Substitutions in a minibinder against a Mycoplasmopsis NifU domain protein

The site on this NifU N-terminal domain-containing protein from Mycoplasmopsis poses a problem of mixed chemistry. Nonpolar and aromatic side chains lie among acidic and basic ones, so a binder must cover greasy surface while accommodating the charges beside it. All structures and outcomes here are computed by a predictive model, and real binding may differ.

Target sequence: MSYNDAEKRDIIMSHYLKPKFKNLNLEEMGVEKFGESCSDYLKFSYQVENNTIKNLIFNGNGCAFFLASTDLLCEKLNSMTIEQSQQFIEVYEKFLQGIEITEDEKTTLGKLAVFDNVKKHHNRLNCCTMLTKPLKNELFNK

Starting binder, 66 residues: ESYRFHIELLRERVRELRRRGGSREEIVDAIREFIEVFDMFDDPGDPEFREMVREVREIFREEVLQ

The binder's first helix runs along target Asp10, Met13 and Leu17, while its second helix and the following loop reach target Arg9, Tyr16, Phe65 and Arg124. Each candidate carries substitutions in the binder and is compared with the parent sequence, the best design up to that point.

1. Incorporating arginine 20 to tyrosine, phenylalanine 38 to alanine and phenylalanine 41 to aspartate is predicted to reduce affinity. In the parent, loop residue Phe41 nestles among target Asp5, Lys8, Arg9, Ile12 and Phe65, whereas Asp41 reaches only Asp5, a like charge. Ala38 largely withdraws from target Arg9 and Met13, and Tyr20 loses target Leu24. Lost nonpolar burial is a likely cause, though no single substitution can be blamed.

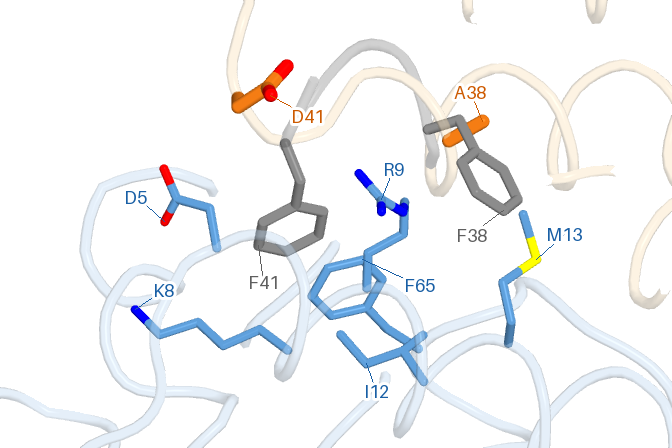
Phenylalanine 41 to aspartate and phenylalanine 38 to alanine near target Arg9, Met13 and Phe65, with old side chains gray, new ones orange and target residues blue. Throughout, dashed lines are the polar contacts of just the one model drawn; the text counts only contacts that most of the models share.

2. With leucine 10 to asparagine, phenylalanine 38 to tryptophan and phenylalanine 41 to isoleucine, the candidate is expected to underperform the parent sequence by a wide margin. The model cannot place it reliably, so its contacts are unknown. Branched isoleucine may be a poor stand-in for a flat ring, but the bulkier Trp38 or polar Asn10 could also contribute.

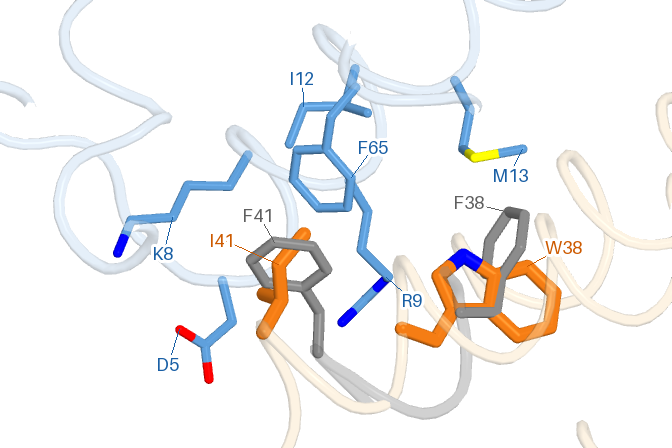
Phenylalanine 41 to isoleucine and phenylalanine 38 to tryptophan near target Arg9, Ile12, Met13 and Phe65.

3. The binder bearing serine 2 to asparagine, arginine 13 to alanine and methionine 40 to glutamate performs like the parent sequence in the prediction. Asn2 gives up a hydrogen bond to target Asp10, and Glu40 retains little of methionine's contact with target Phe65, His121 and Arg124. Ala13, in the first helix, still meets target Leu17 and removes a positive charge near target Lys22. The lost contacts may be minor, or gains and losses may cancel.

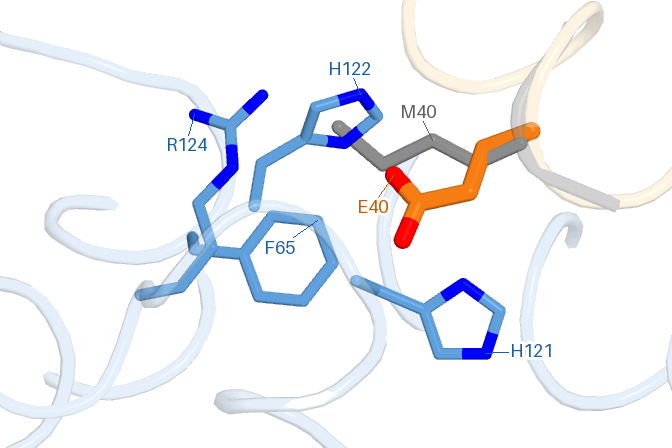
Methionine 40 to glutamate beside target Phe65, His121 and Arg124.

4. For arginine 13 to lysine, phenylalanine 34 to valine and phenylalanine 41 to leucine, computed binding is worse than the parent's. Lys13 preserves the like charge near target Lys22, and Val34 still meets target Met13 and Leu17. Leu41 keeps target Lys8 and Arg9 but loses Asp5, Ile12 and Phe65, suggesting that hydrophobicity alone does not fill this pocket.

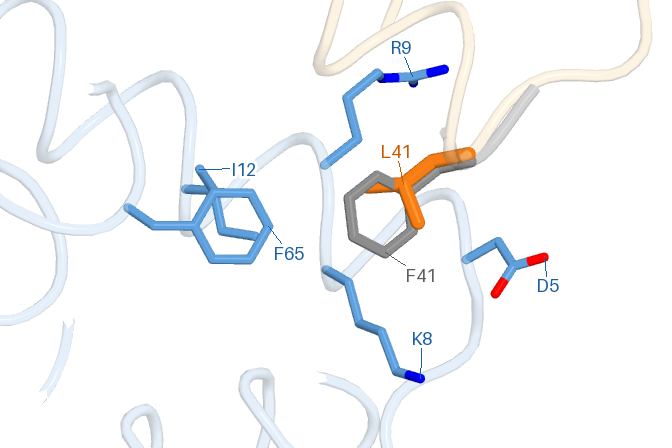
Phenylalanine 41 to leucine among target Asp5, Lys8, Arg9, Ile12 and Phe65.

5. The candidate with arginine 13 to methionine, arginine 20 to aspartate and glutamate 36 to tryptophan is modelled as about as good a binder as the parent sequence. Uncharged Met13 of the binder lies against target Tyr16 and Leu17, while Asp20 loses target Leu24. Trp36, in the second helix, trades a salt bridge with target Arg124 for contact with Arg124 and Phe65. Added nonpolar contact may offset the losses.

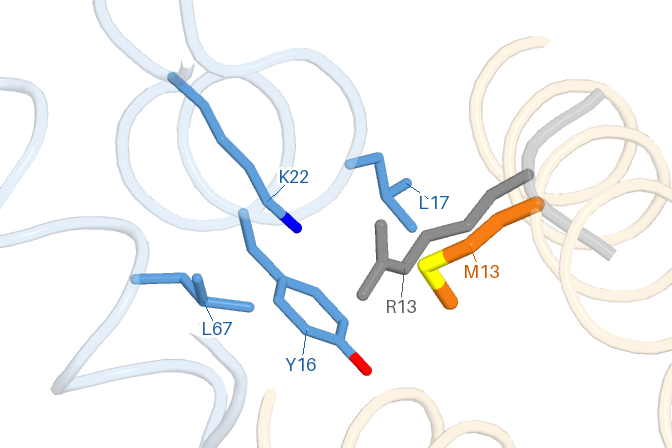
Arginine 13 to methionine near target Tyr16, Leu17 and Lys22.

6. Introducing glutamate 16 to glutamine, glutamate 33 to asparagine and phenylalanine 41 to leucine is predicted to reduce affinity sharply. No dependable arrangement of the complex emerges. The parent's Glu33 lies against target Tyr16, Cys63 and Ala64, hydrogen bonds to the Ala64 backbone and pairs with Arg124. Asparagine may be too short for that role, although its effect cannot be separated from losing the Phe41 ring.

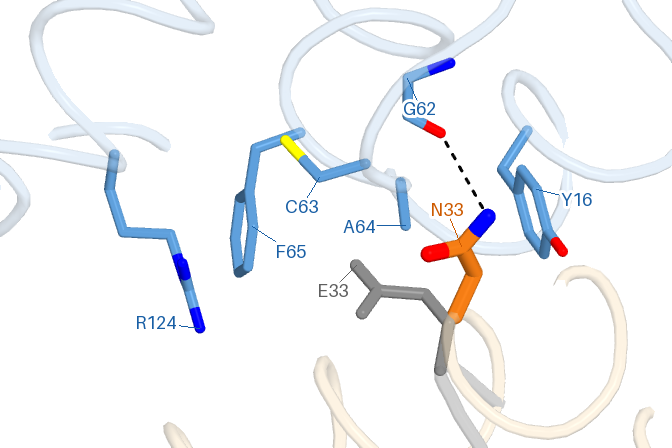
Glutamate 33 to asparagine near target Tyr16, Cys63, Ala64 and Arg124.

7. With glutamate 1 to glutamine, arginine 13 to alanine and glutamate 16 to aspartate, the candidate is expected to outperform the parent sequence. Position 1 has no lasting target contact before or after, Asp16 drops a faint one with target Leu24, and Ala13 only grazes target Leu17. Relief of repulsion from target Lys22 may help, but candidates 3 and 5 also remove that charge without net benefit, so the cause is uncertain. All three substitutions carry forward.

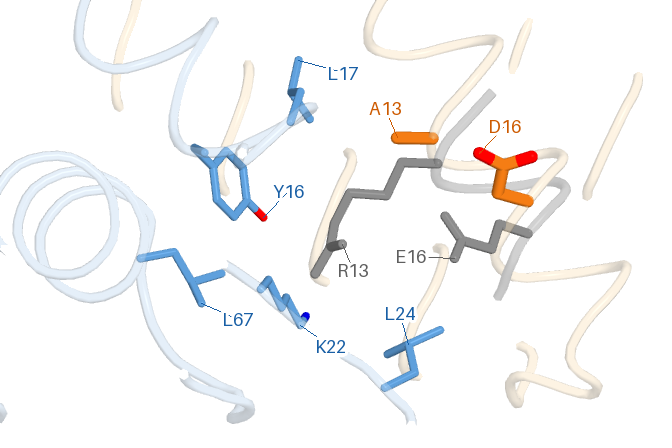
Arginine 13 to alanine and glutamate 16 to aspartate near target Leu17, Lys22 and Leu24.

8. The binder bearing histidine 6 to methionine, phenylalanine 34 to tyrosine and aspartate 42 to phenylalanine falls far below the parent sequence in the prediction. Met6 occupies the same stretch of target helix as histidine but loses hydrogen bonds to Ser14 and the Asp10 backbone. Phe42 abandons the salt bridge to target Arg9, while Tyr34 keeps target Met13 and Leu17. The missing polar interactions plausibly contribute.

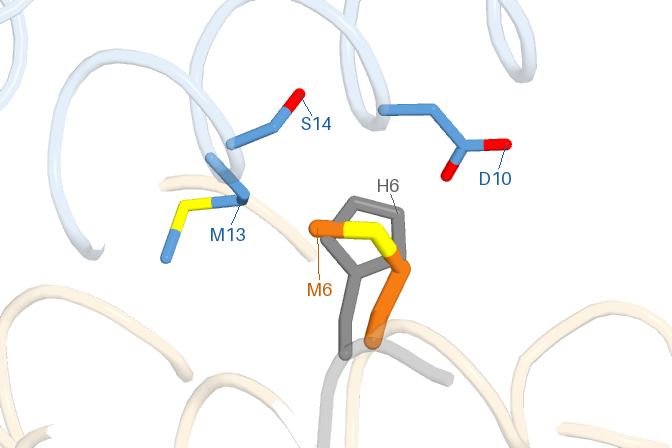
Histidine 6 to methionine beside target Asp10, Met13 and Ser14.

9. For leucine 9 to glutamine, computed binding is about equivalent to the parent's. Leu9, in the first helix, touches target Ser14 and Leu17, and Gln9 keeps only Leu17. The position seems to tolerate a polar side chain of similar size. The parent retains leucine.

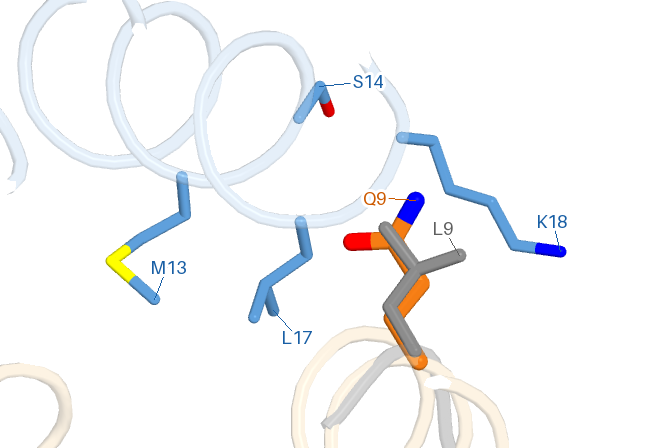
Leucine 9 to glutamine near target Ser14, Leu17 and Lys18.

10. The alanine 30 to valine candidate is modelled as a better binder than the parent sequence. Ala30, in the second helix, just brushes target Tyr16, and valine lightly touches both Tyr16 and Leu17. Its extra methyl groups may fill a small gap beside these hydrophobic residues, though the contacts remain faint. Val30 carries forward.

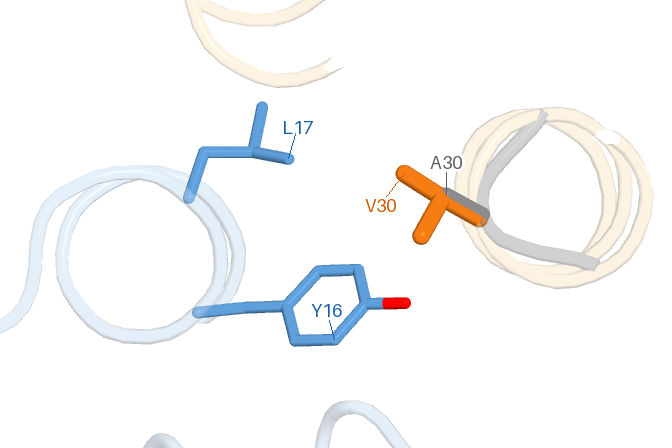
Alanine 30 to valine beside target Tyr16 and Leu17.

11. Incorporating leucine 10 to phenylalanine, alanine 13 to phenylalanine and glutamate 36 to serine is predicted to lower affinity greatly. Phe13 meets target Leu17 as alanine does, but Phe10 makes less contact there than leucine. Ser36 reduces the salt bridge with target Arg124 to a hydrogen bond. Binder Ser2 and His6 also lose hydrogen bonds to target Arg9 and Ser14, respectively, so the two rings may be displacing the first helix.

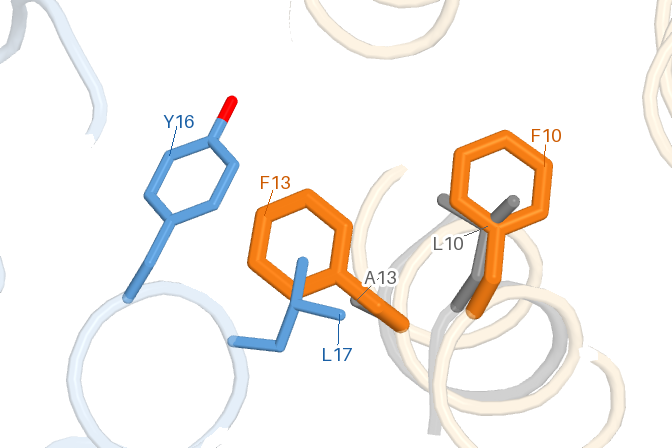
Alanine 13 to phenylalanine and leucine 10 to phenylalanine beside target Tyr16 and Leu17.

12. With aspartate 42 to glutamate, the candidate is expected to underperform the parent sequence. Both loop residues rest against target Arg9 and form a salt bridge with it, so the contacts do not explain the difference. The shorter aspartate may suit the loop's geometry better.

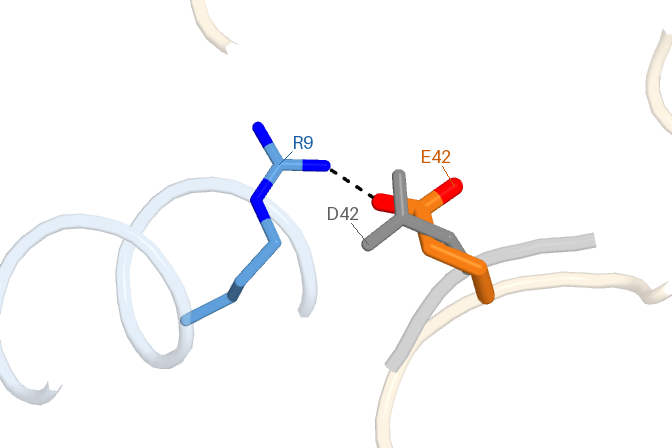
Aspartate 42 to glutamate beside target Arg9.

13. The binder bearing tyrosine 3 to proline, glutamate 33 to proline and phenylalanine 41 to histidine ranks far below the parent sequence in the prediction. Its position on the target is unresolved. Proline lacks a backbone amide hydrogen and could disturb either helix, while histidine offers a smaller, more polar ring at position 41.

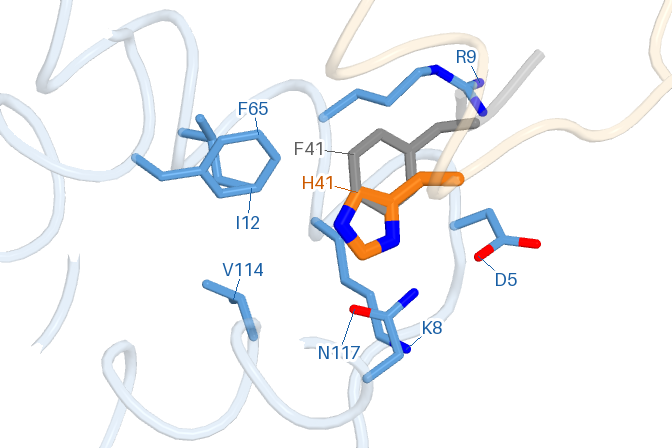
Phenylalanine 41 to histidine near target Lys8, Arg9, Ile12 and Phe65.

14. For phenylalanine 41 to lysine, computed binding is far worse than the parent's. This substitution alone leaves the model unable to settle on a complex. Lysine would remove the ring from target Ile12 and Phe65 and bring positive charge toward target Lys8 and Arg9. Every replacement of Phe41 so far accompanies a decline, consistent with an anchoring role.

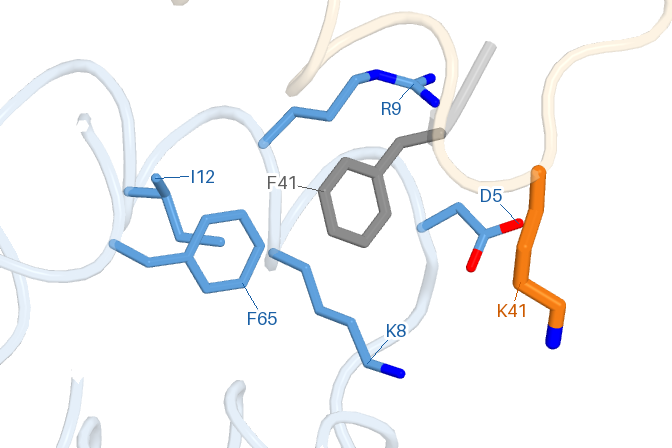
Phenylalanine 41 to lysine among target Asp5, Lys8, Arg9, Ile12 and Phe65.

15. The aspartate 42 to tyrosine candidate is modelled as a worse binder than the parent sequence. The salt bridge to target Arg9 disappears, and tyrosine finds no stable contact in exchange. Together with the glutamate result, this suggests that both charge and length matter here.

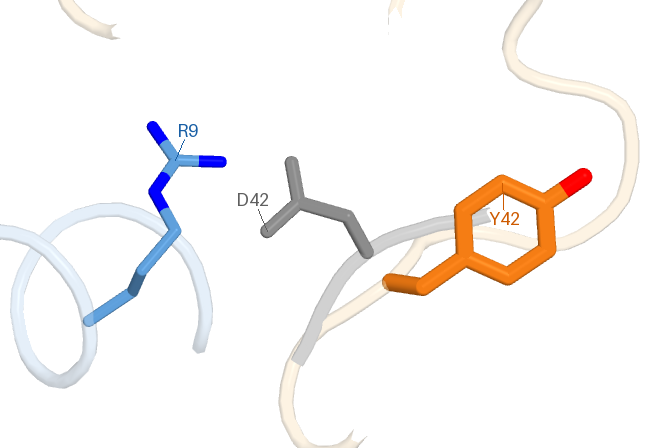
Aspartate 42 to tyrosine beside target Arg9.

16. Incorporating glutamate 33 to glutamine, phenylalanine 38 to asparagine and methionine 40 to glutamate is predicted to boost affinity. Gln33 loses the salt bridge to target Arg124 but keeps Tyr16, Cys63 and the hydrogen bond to the Ala64 backbone, so reach may matter more than charge. Asn38 only skims target Arg9 and Met13, and Glu40 lies loosely by target Phe65, His121 and Arg124. Binder Gln1 and Tyr3 gain hydrogen bonds to target Asp10 and Arg9, respectively, while Ser2 and His6 lose earlier ones. This rearrangement may help, but no substitution can be credited alone. All three carry forward.

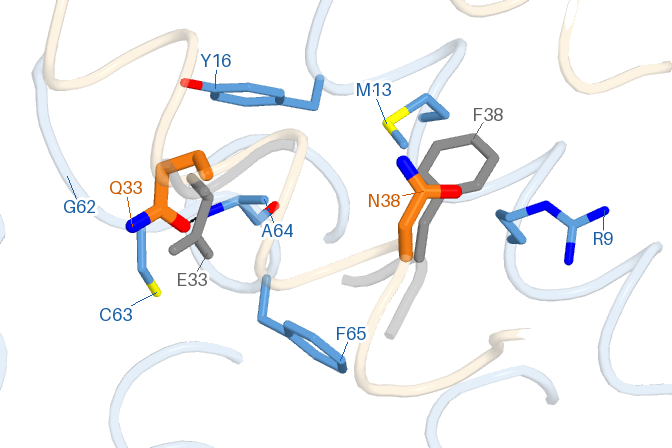
Glutamate 33 to glutamine and phenylalanine 38 to asparagine near target Arg9, Met13, Tyr16 and Ala64.

Candidate 16 is the best design overall, combining Gln1, Ala13, Asp16, Val30, Gln33, Asn38 and Glu40. Its interface is confidently modelled, and its predicted binding is far better than the starting design's.

Final sequence: QSYRFHIELLREAVRDLRRRGGSREEIVDVIRQFIEVNDEFDDPGDPEFREMVREVREIFREEVLQ

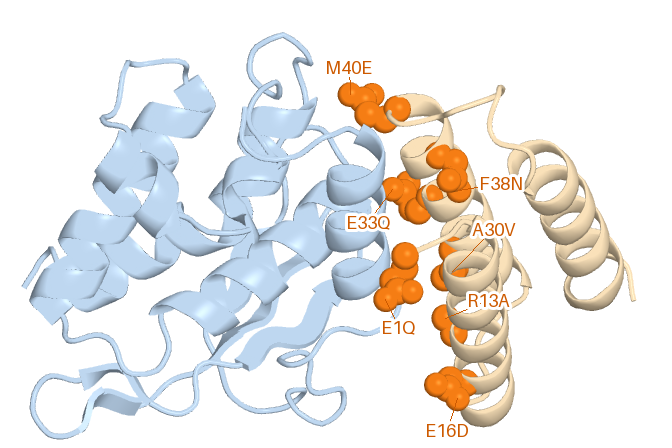
The final complex, with the target pale blue, the binder pale orange and side chains that differ from the start as orange spheres.

The predictions most clearly favor phenylalanine at binder position 41, set among target Lys8, Arg9, Ile12 and Phe65. They prefer aspartate at 42 to glutamate or tyrosine, although its salt bridge is not evident in the final model, and valine to alanine at 30. The best design covers target Met13 and Leu17 with nonpolar Leu9, Leu10, Phe34 and Val37. On less direct evidence, position 33 suits a side chain long enough to hydrogen bond to the target Ala64 backbone, and position 6 a polar ring near target Asp10. Positions 38 and 40 can be polar, and 13 can be small and uncharged. The predictions argue against replacing Phe41 and, more tentatively because those substitutions come in groups, against helical prolines or paired aromatic rings at 10 and 13.